Designing a minibinder for a Pseudomonas AraC effector-binding domain

A cysteine, the only one in the site, lies on a strand among aromatic and acidic side chains, with helices and loops completing the surface around it. The target is an AraC effector-binding domain-containing protein from Pseudomonas, possibly just one domain of it, and the binder is an 81-residue minibinder with three helices. Nothing here has been tested in an assay: every structure and every effect on binding is a model's prediction.

Target sequence: MDEQKRVEVAEPRFEHGHFLLIAGFRGRFTQDSAKDIPTLWEKFLPHLGKIPGQKNEVTYGVCSNFDGKGGFDYIAGVEISKLDDLDQKVYQWVEVLPRQYAVFEHQGPLDQLPQTLQYIYKTWLPTSHYVELNAPELERYSADFNPRLHTGKLEICVPVDSKKA

Starting binder: RRLSDREFYAIIRLIDLLYYEVVEDDPDDDEIIDLWNDFIDEVIEIFDRAFEDDDVDPDDAFDELFDAIFGFLDRVRRLRR

Co-folded model of the target and the binder:
């Protein structure tokens, strides 16, 4: 694979991610049902700003528990401070442990997002000194993210570790 | 290698986001709707081949999906000029 033309896609930034407690609506998805994730967001968005303990209006899509057979968990939610006040009959939650992320940022219109995703999987991961961890991947949406208004930003946070020498 | 769950997930989420930016931005434009429907038909065909035919190379299927996405975006840009 020749990636000589990848100059147009920004290199990732690295973060040491802190513990996150994400509350919202969670489901189990397969290759056949992953198209139903937008329905989960439709269910979640009316609750934004109303979830007990919600820290801010940054929203997360958290994809985790990949089984290698096409299955994974997905939650649409927000960070909360603690479980104590969460109505667990209404909301689900997930814990994201501290780890390093390669963070790929998108602002404005989504016309560069396909290039970013292609870069991550076809270029950056295969040729970098990092390996992707079997750990949650984050979609982090700024509070003002709106794809119709072309506002805010989306960050793809890929869990990584350095390759061992 | 296999098309990973994460790669597949990323494609689906990308398509969902593109719908909001492209189709819902101009929901009464029949030409945009036709382009979208043709694009989705292409994506479905690629997925069906990749999951039904053991001979399909997953790297080729992933490349075909991105070719479809970039081709769709090119057609939208030409229409809006």
């Amino acid at each position: 694979m020749d990636e000589q033309k990848r100059v147009e896609v920004a290199e990732p930034r690295f973060e040491h991610g802190h513990f996150l407690l994400i509350a919202g609506f969670r489901g189990r998805f397969t290759q056949d049902s992953a198209k139903d994730i937008p329905t989960l967001w439709e269910k979640f968005l009316p609750h934004l700003g109303k979830i007990p303990g919600q820290k801010n209006e940054v929203t997360y899509g958290v994809c985790s528990n990949f089984d290698g057979k096409g299955g994974f968990d997905y939650i649409a939610g927000v960070e909360i401070s603690k479980l104590d006040d969460l109505d667990q009959k209404v909301y689900q939650w997930v814990e994201v442990l501290p780890r390093q992320y390669a963070v790929f940022e998108h602002q404005g219109p989504l016309d560069q997002l396909p290039q970013t995703l292609q870069y991550i999987y076809k270029t950056w991961l295969p040729t970098s000194h990092y390996v992707e961890l079997n750990a949650p991947e984050l979609e982090r949406y700024s509070a003002d993210f709106n794809p119709r208004l072309h506002t805010g930003k989306l960050e793809i946070c890929v869990p990584v570790d350095s390759k061992k020498a | 290698r296999r098309l990973s769950d994460r790669e597949f997930y990323a494609i689906i989420r990308l398509i969902d986001l593109l719908y909001y930016e492209v189709v819902e931005d101009d929901p009464d434009d029949d030409e945009i709707i036709d382009l979208w429907n043709d694009f989705i038909d292409e994506v479905i065909e690629i997925f069906d081949r990749a999951f039904e035919d053991d001979d399909v190379d997953p790297d080729d299927a992933f490349d075909e999906l991105f070719d479809a996405i970039f081709g769709f975006l090119d057609r939208v840009r030409r229409l809006r000029r």

Swaps are always in the binder. Each mutant is compared with the parent sequence, meaning the best design up to that point.

1. What does Y9L/E21A, in the first helix, do? Prediction: The pair is predicted to diminish binding, so the parent sequence stays. Leucine keeps the tyrosine's packing on target C63 and F72 but loses Y74 and a hydrogen bond to E139. Alanine still touches target L110, without the glutamate's bond to its backbone or its contact with P109. Either loss of polar anchoring could be responsible.

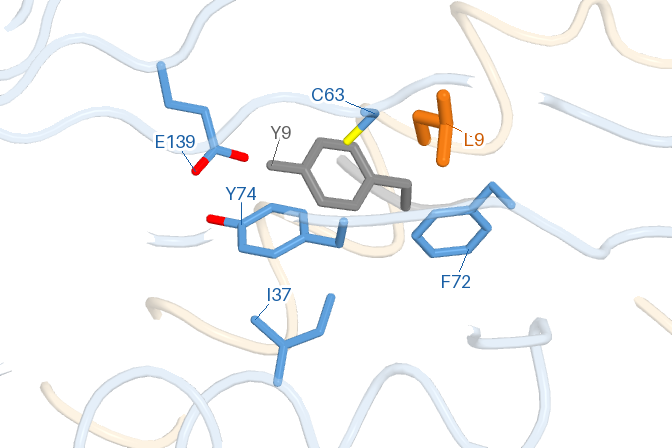
Y9L near target C63, F72, Y74 and E139, with the old side chain gray, the new one orange and target residues blue. Throughout, dashed lines are the polar contacts of just the one model drawn; the text follows the consensus of the predictions, so the two can differ.

2. How does D63W/F66G fare in the third helix? Prediction: It is predicted to diminish binding sharply and is dropped. Binder D63 forms a salt bridge with target K122, and binder F66 covers target P114, L117 and Q118. The mutant cannot be placed reliably, so its contacts are unknown. Losing a charge pair and trading a large ring for helix-weakening glycine are both plausible causes.

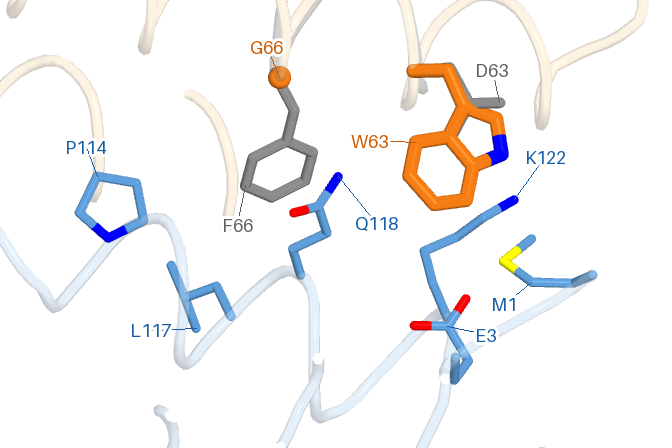
D63W/F66G laid onto the parent's pose, near target P114, L117, Q118 and K122.

3. What comes of E21Y/F62Q, in the first and third helices? Prediction: Binding is predicted to stay about level, and neither swap is kept. Tyrosine gives up the bond to target L110's backbone but reaches H150 and hydrogen-bonds to D111. Glutamine retains the phenylalanine's contact with target K122 while losing Y121. Gains and losses may cancel.

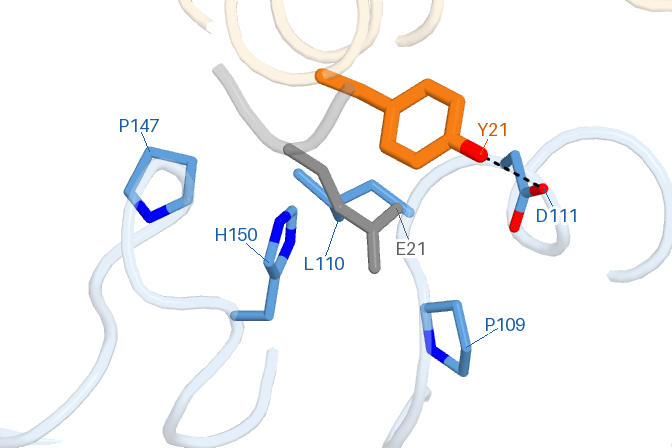
E21Y beside target P109, L110, D111 and H150.

4. Does R6K/L14S, in the first helix, make a difference? Prediction: Together the swaps are predicted to boost binding, and the mutant becomes the parent sequence. Lysine keeps the arginine's salt bridge to target E132, loses the one to E137, and hydrogen-bonds to the backbone of L133 as well as A135. Serine touches only target P114, where leucine also reached L113 and L117. Lysine may fit this acidic niche better, or serine may relieve crowding.

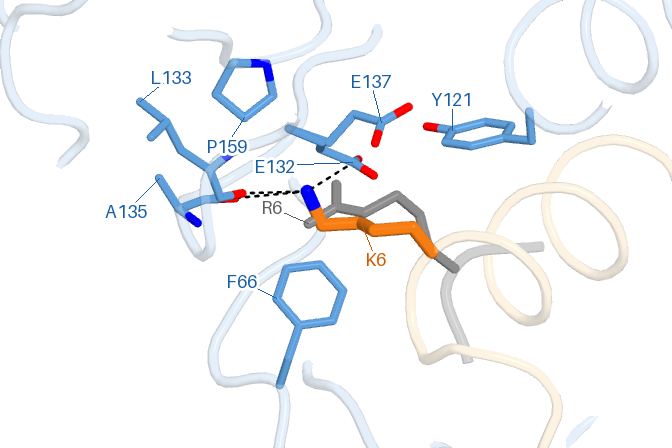
R6K among target F66, Y121, E132, L133, A135 and E137.

5. What about I40E/F51L, in the second helix? Prediction: This mutant is predicted to boost binding and takes over as parent. Neither isoleucine nor glutamate at position 40 holds a steady target contact here. F51 grazes target Q31 and K69, and leucine grazes only Q31. Binder I12 gains target T30, but the contacts leave the result largely unexplained.

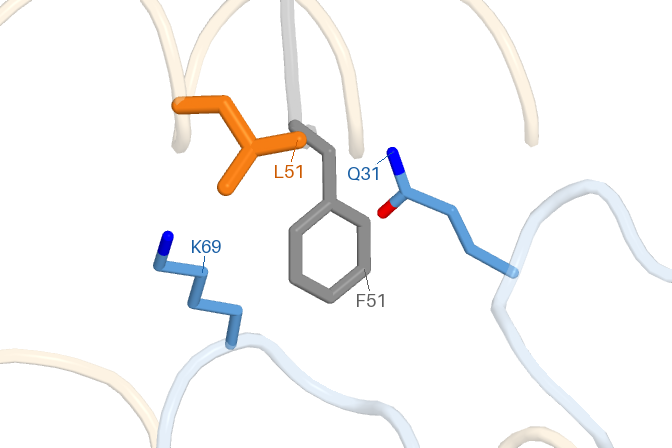
F51L near target Q31 and K69.

6. What does Y9L do alone on this parent? Prediction: It is predicted to boost binding and is carried forward. Leucine gives up the hydrogen bond to target E139, keeps C63, F72 and E137, and adds the target's F66. Binder I12 also reaches target G70. A compact nonpolar side chain seems to suit this pocket around the cysteine. The setback in mutant 1 may therefore reflect E21A or the different parent.

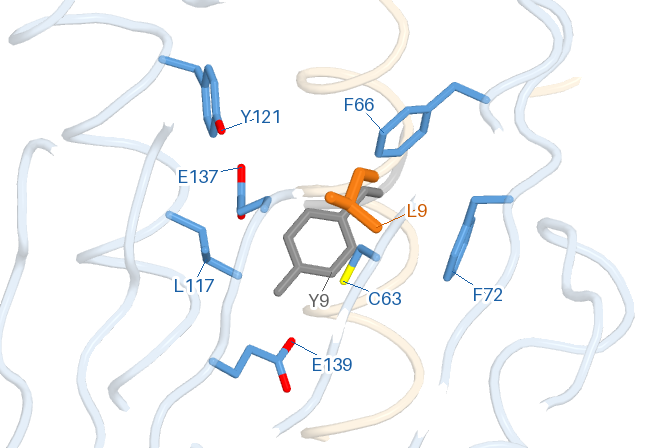
Y9L among target C63, F66, F72, E137 and E139.

7. How does the first helix respond to D5Y/S14I? Prediction: The swaps are predicted to diminish binding greatly, and both are discarded. Tyrosine still lies against target F66 and removes a like charge near D67, but loses the aspartate's hydrogen bond to the G68 backbone. Isoleucine touches target L117 instead of P114, and binder I12 leaves target T30 and G70. Added bulk at either position may unseat the helix.

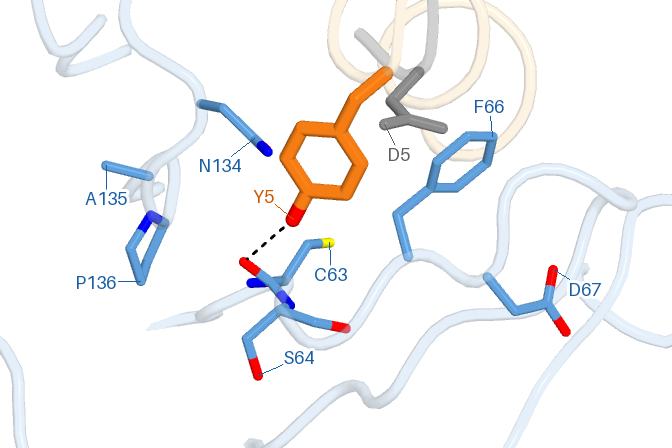
D5Y near target C63, F66 and D67.

8. What happens with I44L/L73V, in the second and third helices? Prediction: No real change in binding is predicted, so the parent stands. L44 rests on target Q31, which isoleucine only brushed, while V73 draws back from target D111. These edge positions appear tolerant of modest changes in nonpolar shape.

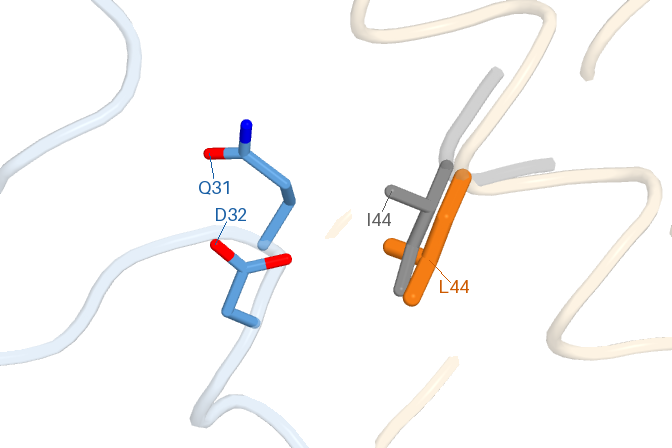
I44L beside target Q31 and D32.

9. What is the effect of F47L, in the second helix? Prediction: This single swap is predicted to diminish binding steeply and is not kept. Phenylalanine spans target Q31 and G70, whereas leucine reaches only Q31. Binder I12 also loses target T30, Q31 and G70, and new backbone bonds from binder D5 do not compensate. The ring probably both covers the glycine and supports neighbouring I12.

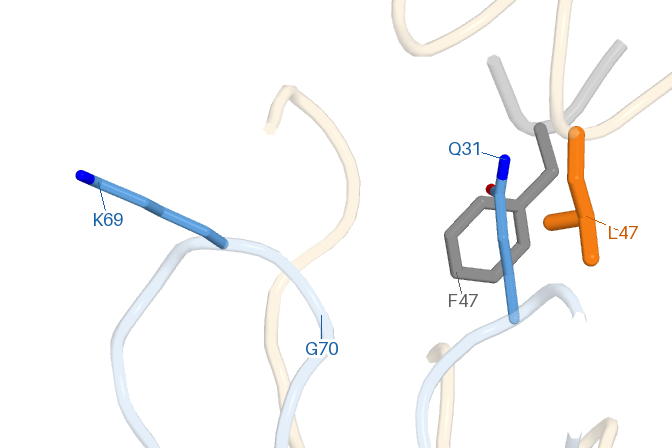
F47L near target Q31, K69 and G70.

10. How does S14T/F66Y, in the first and third helices, compare? Prediction: A large effect is predicted: binding diminishes, and the parent remains. The binder shifts on the target. Threonine adds target D111 to the serine's P114 contact, while tyrosine meets Q115 instead of the phenylalanine's P114, L117 and Q118. Binder K6 no longer packs on target E132. An extra methyl or hydroxyl may be too much for this closely fitted face.

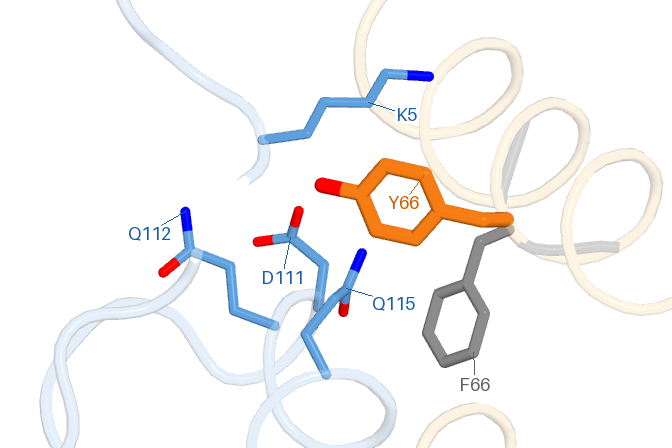
F66Y, with the old binder laid onto the new pose, near target D111, Q112 and Q115.

11. What follows from E40G/D48E, in the second helix? Prediction: The pair is predicted to diminish binding markedly and is set aside. In the current parent, E40 forms a salt bridge with target K35 and D48 hydrogen-bonds to target Q31. Neither replacement holds a steady contact. Glycine may loosen the helix, and the longer glutamate may miss the geometry that aspartate offers.

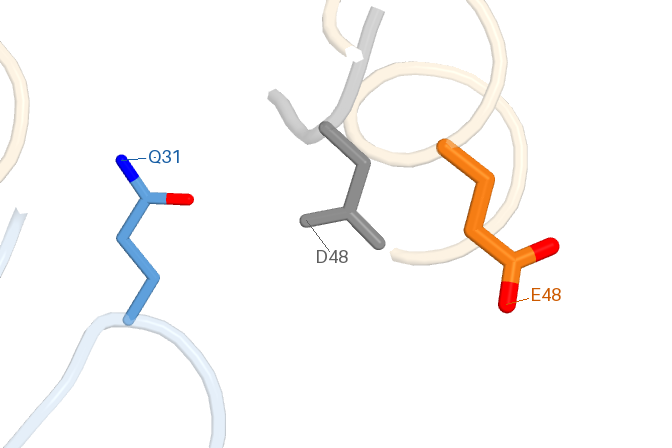
D48E beside target Q31.

12. Where does Y19S/F47N, in the first and second helices, lead? Prediction: It is predicted to diminish binding severely, leaving the parent in place. Serine loses the tyrosine's packing on target K35. Asparagine hydrogen-bonds to target Q31 but no longer covers G70, and binder I12 loses G70 too. As with F47L, removing the ring is a likely cause, though Y19S may contribute.

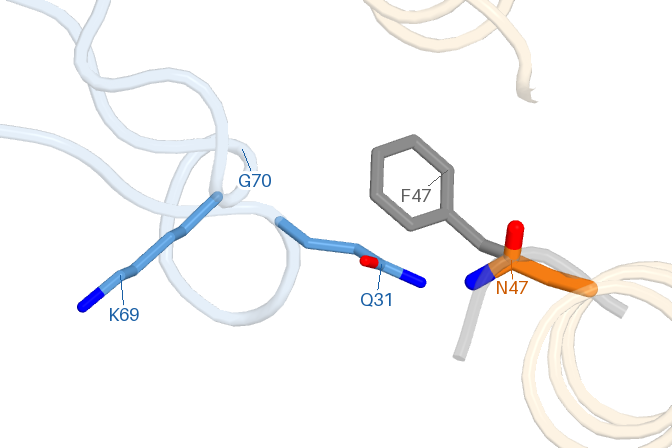
F47N near target Q31, K69 and G70.

13. What does I12N/E24M do in the first helix? Prediction: Binding is predicted to diminish substantially, and the mutant is dropped. Isoleucine nestles among target T30, Q31, A34, G70 and F72, whereas asparagine keeps just Q31 and F72. Methionine settles on target P38, which glutamate only skimmed. Placing a polar amide in the isoleucine's enclosed spot is the likelier problem.

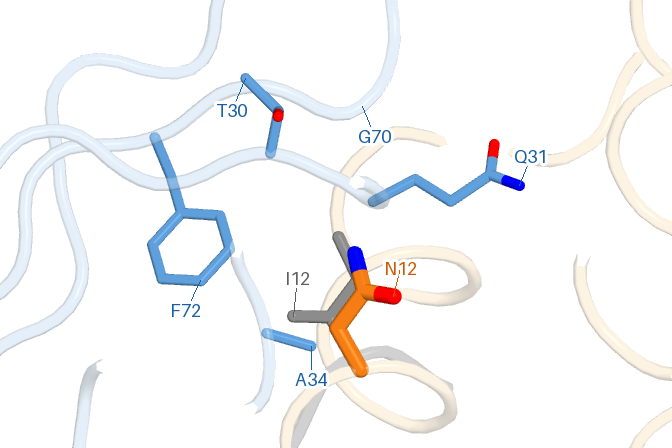
I12N among target T30, Q31, A34, G70 and F72.

14. How does L17G/F70W, in the first and third helices, turn out? Prediction: These swaps are predicted to diminish binding heavily, so neither is retained. Glycine all but abandons the leucine's packing on target L110 and L113. Tryptophan keeps the phenylalanine's contacts with target P114, Q115 and Q118 and adds a hydrogen bond to Q118. That points to the gap and added flexibility at position 17.

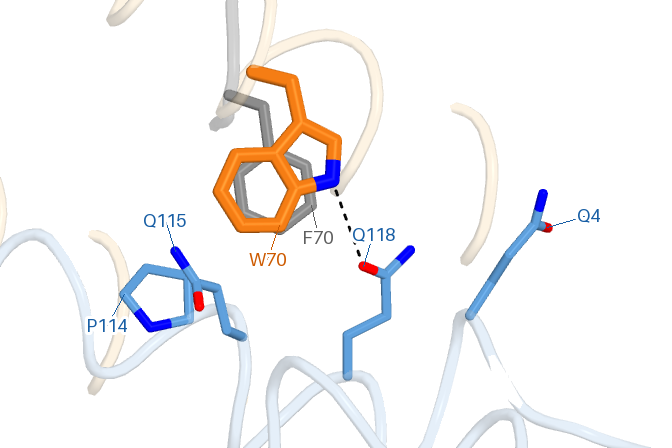
F70W against target P114, Q115 and Q118.

15. And D16A/L17F, side by side in the first helix? Prediction: The mutant is predicted to boost binding and becomes the new parent sequence. Phenylalanine keeps target L110 and L113 and extends to L117 and L154. Alanine retains target I37, loses A34 and P38, and removes a charge from nonpolar surroundings. Binder K6 also regains its salt bridge with target E137. Fuller packing and less buried charge could both help.

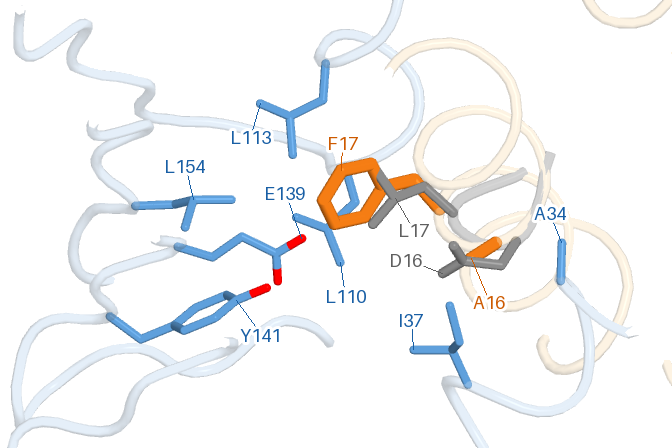
D16A/L17F near target A34, I37, L110, L113 and L154.

16. What does L18M/D63E, in the first and third helices, change? Prediction: It is predicted to leave binding much as it is, and the parent is retained. Methionine touches target D111 and P114 just as leucine does. Glutamate makes only glancing contact with target K122, in place of the aspartate's salt bridge, suggesting that this exact pairing is dispensable.

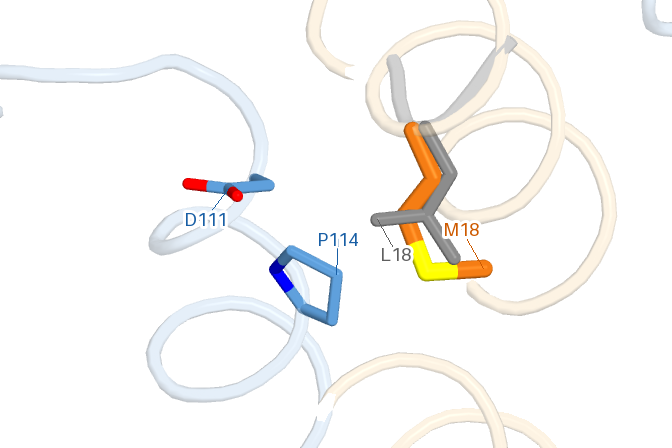
L18M beside target D111 and P114.

17. What results from K6Y/F66T, in the first and third helices? Prediction: The combination is predicted to diminish binding drastically and is not adopted. No dependable binding arrangement emerges. In the parent, K6 pairs with target E137 and bonds to the L133 and A135 backbone, while binder F66 covers target P114, L117 and Q118. Tyrosine lacks the charge and threonine the broad nonpolar face, so either could be responsible.

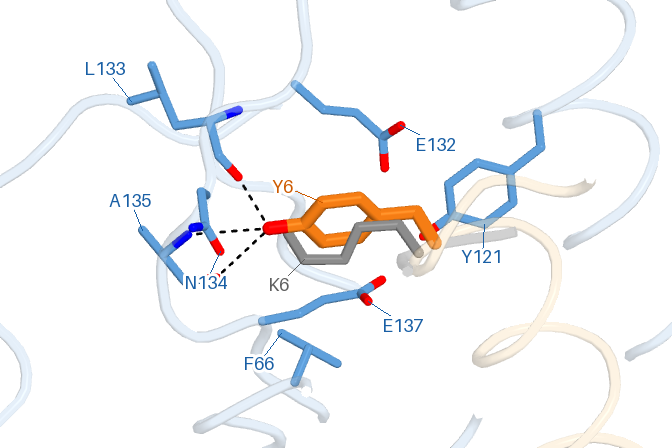
K6Y near target Y121, E132, L133, A135 and E137.

18. How does the third helix take I69V/F70W? Prediction: Predicted binding is essentially unchanged, so the parent stays. Valine touches target P114 as isoleucine does. Tryptophan again preserves the phenylalanine's contacts and hydrogen-bonds to target Q118, with no net benefit. This tolerance supports L17G as the main liability in mutant 14.

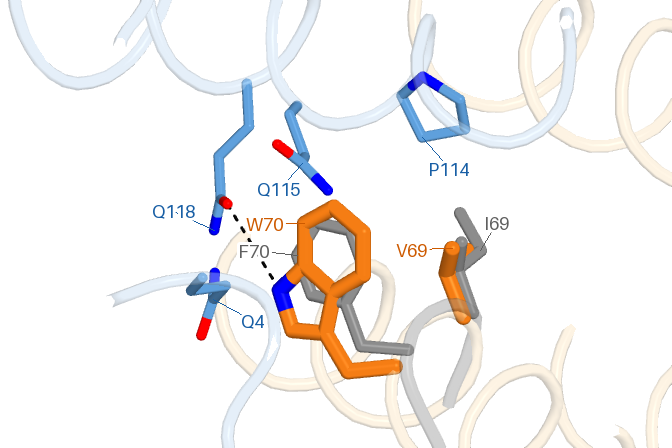
I69V/F70W near target P114, Q115 and Q118.

The best design overall is mutant 15, which carries R6K/Y9L/L14S/D16A/L17F/I40E/F51L. It is predicted to bind far better than the start, with a confidently modelled interface.

Final binder: RRLSDKEFLAIIRSIAFLYYEVVEDDPDDDEIIDLWNDFEDEVIEIFDRALEDDDVDPDDAFDELFDAIFGFLDRVRRLRR

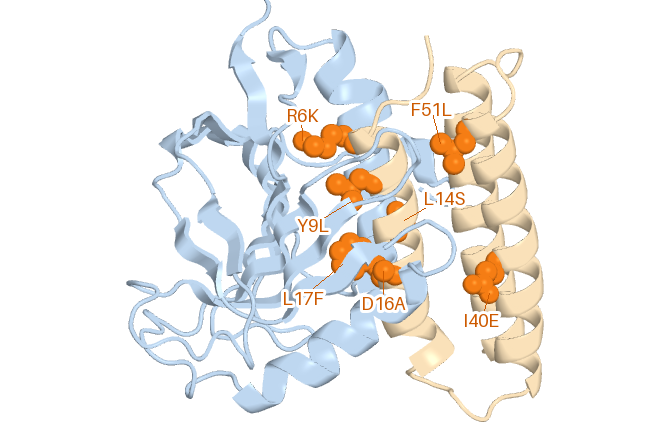
The final complex, with the target pale blue, the binder pale orange and side chains that differ from the start as orange spheres.

So what does this target want? The predictions favor a first helix with well-fitted nonpolar side chains: leucine at 9 against target C63 and F72, isoleucine at 12 between target T30, A34 and G70, and phenylalanine at 17 among the target's leucines. Small residues at 14 and 16 accompany predicted gains, though neither is tested alone. Positive charges meet the acidic patch, with binder K6 near target E132 and E137, and binder R13 pairing with target E137 and E139.

From the other helices, the predictions favor phenylalanine at 47 over target Q31 and G70, the clearest single requirement, and at 66 over target P114, L117 and Q118, although every swap there comes with another. Binder E40 and D48 offer polar contacts to target K35 and Q31. Positions 18, 44, 63, 69, 70 and 73 appear to accept similar side chains.

The predictions argue against glycine at helical contact positions, a polar residue at 12, branched replacements for S14 and the loss of either key ring. A recurring warning sign in mutants predicted to bind much more weakly is binder I12 slipping away from target G70, even when new hydrogen bonds appear elsewhere.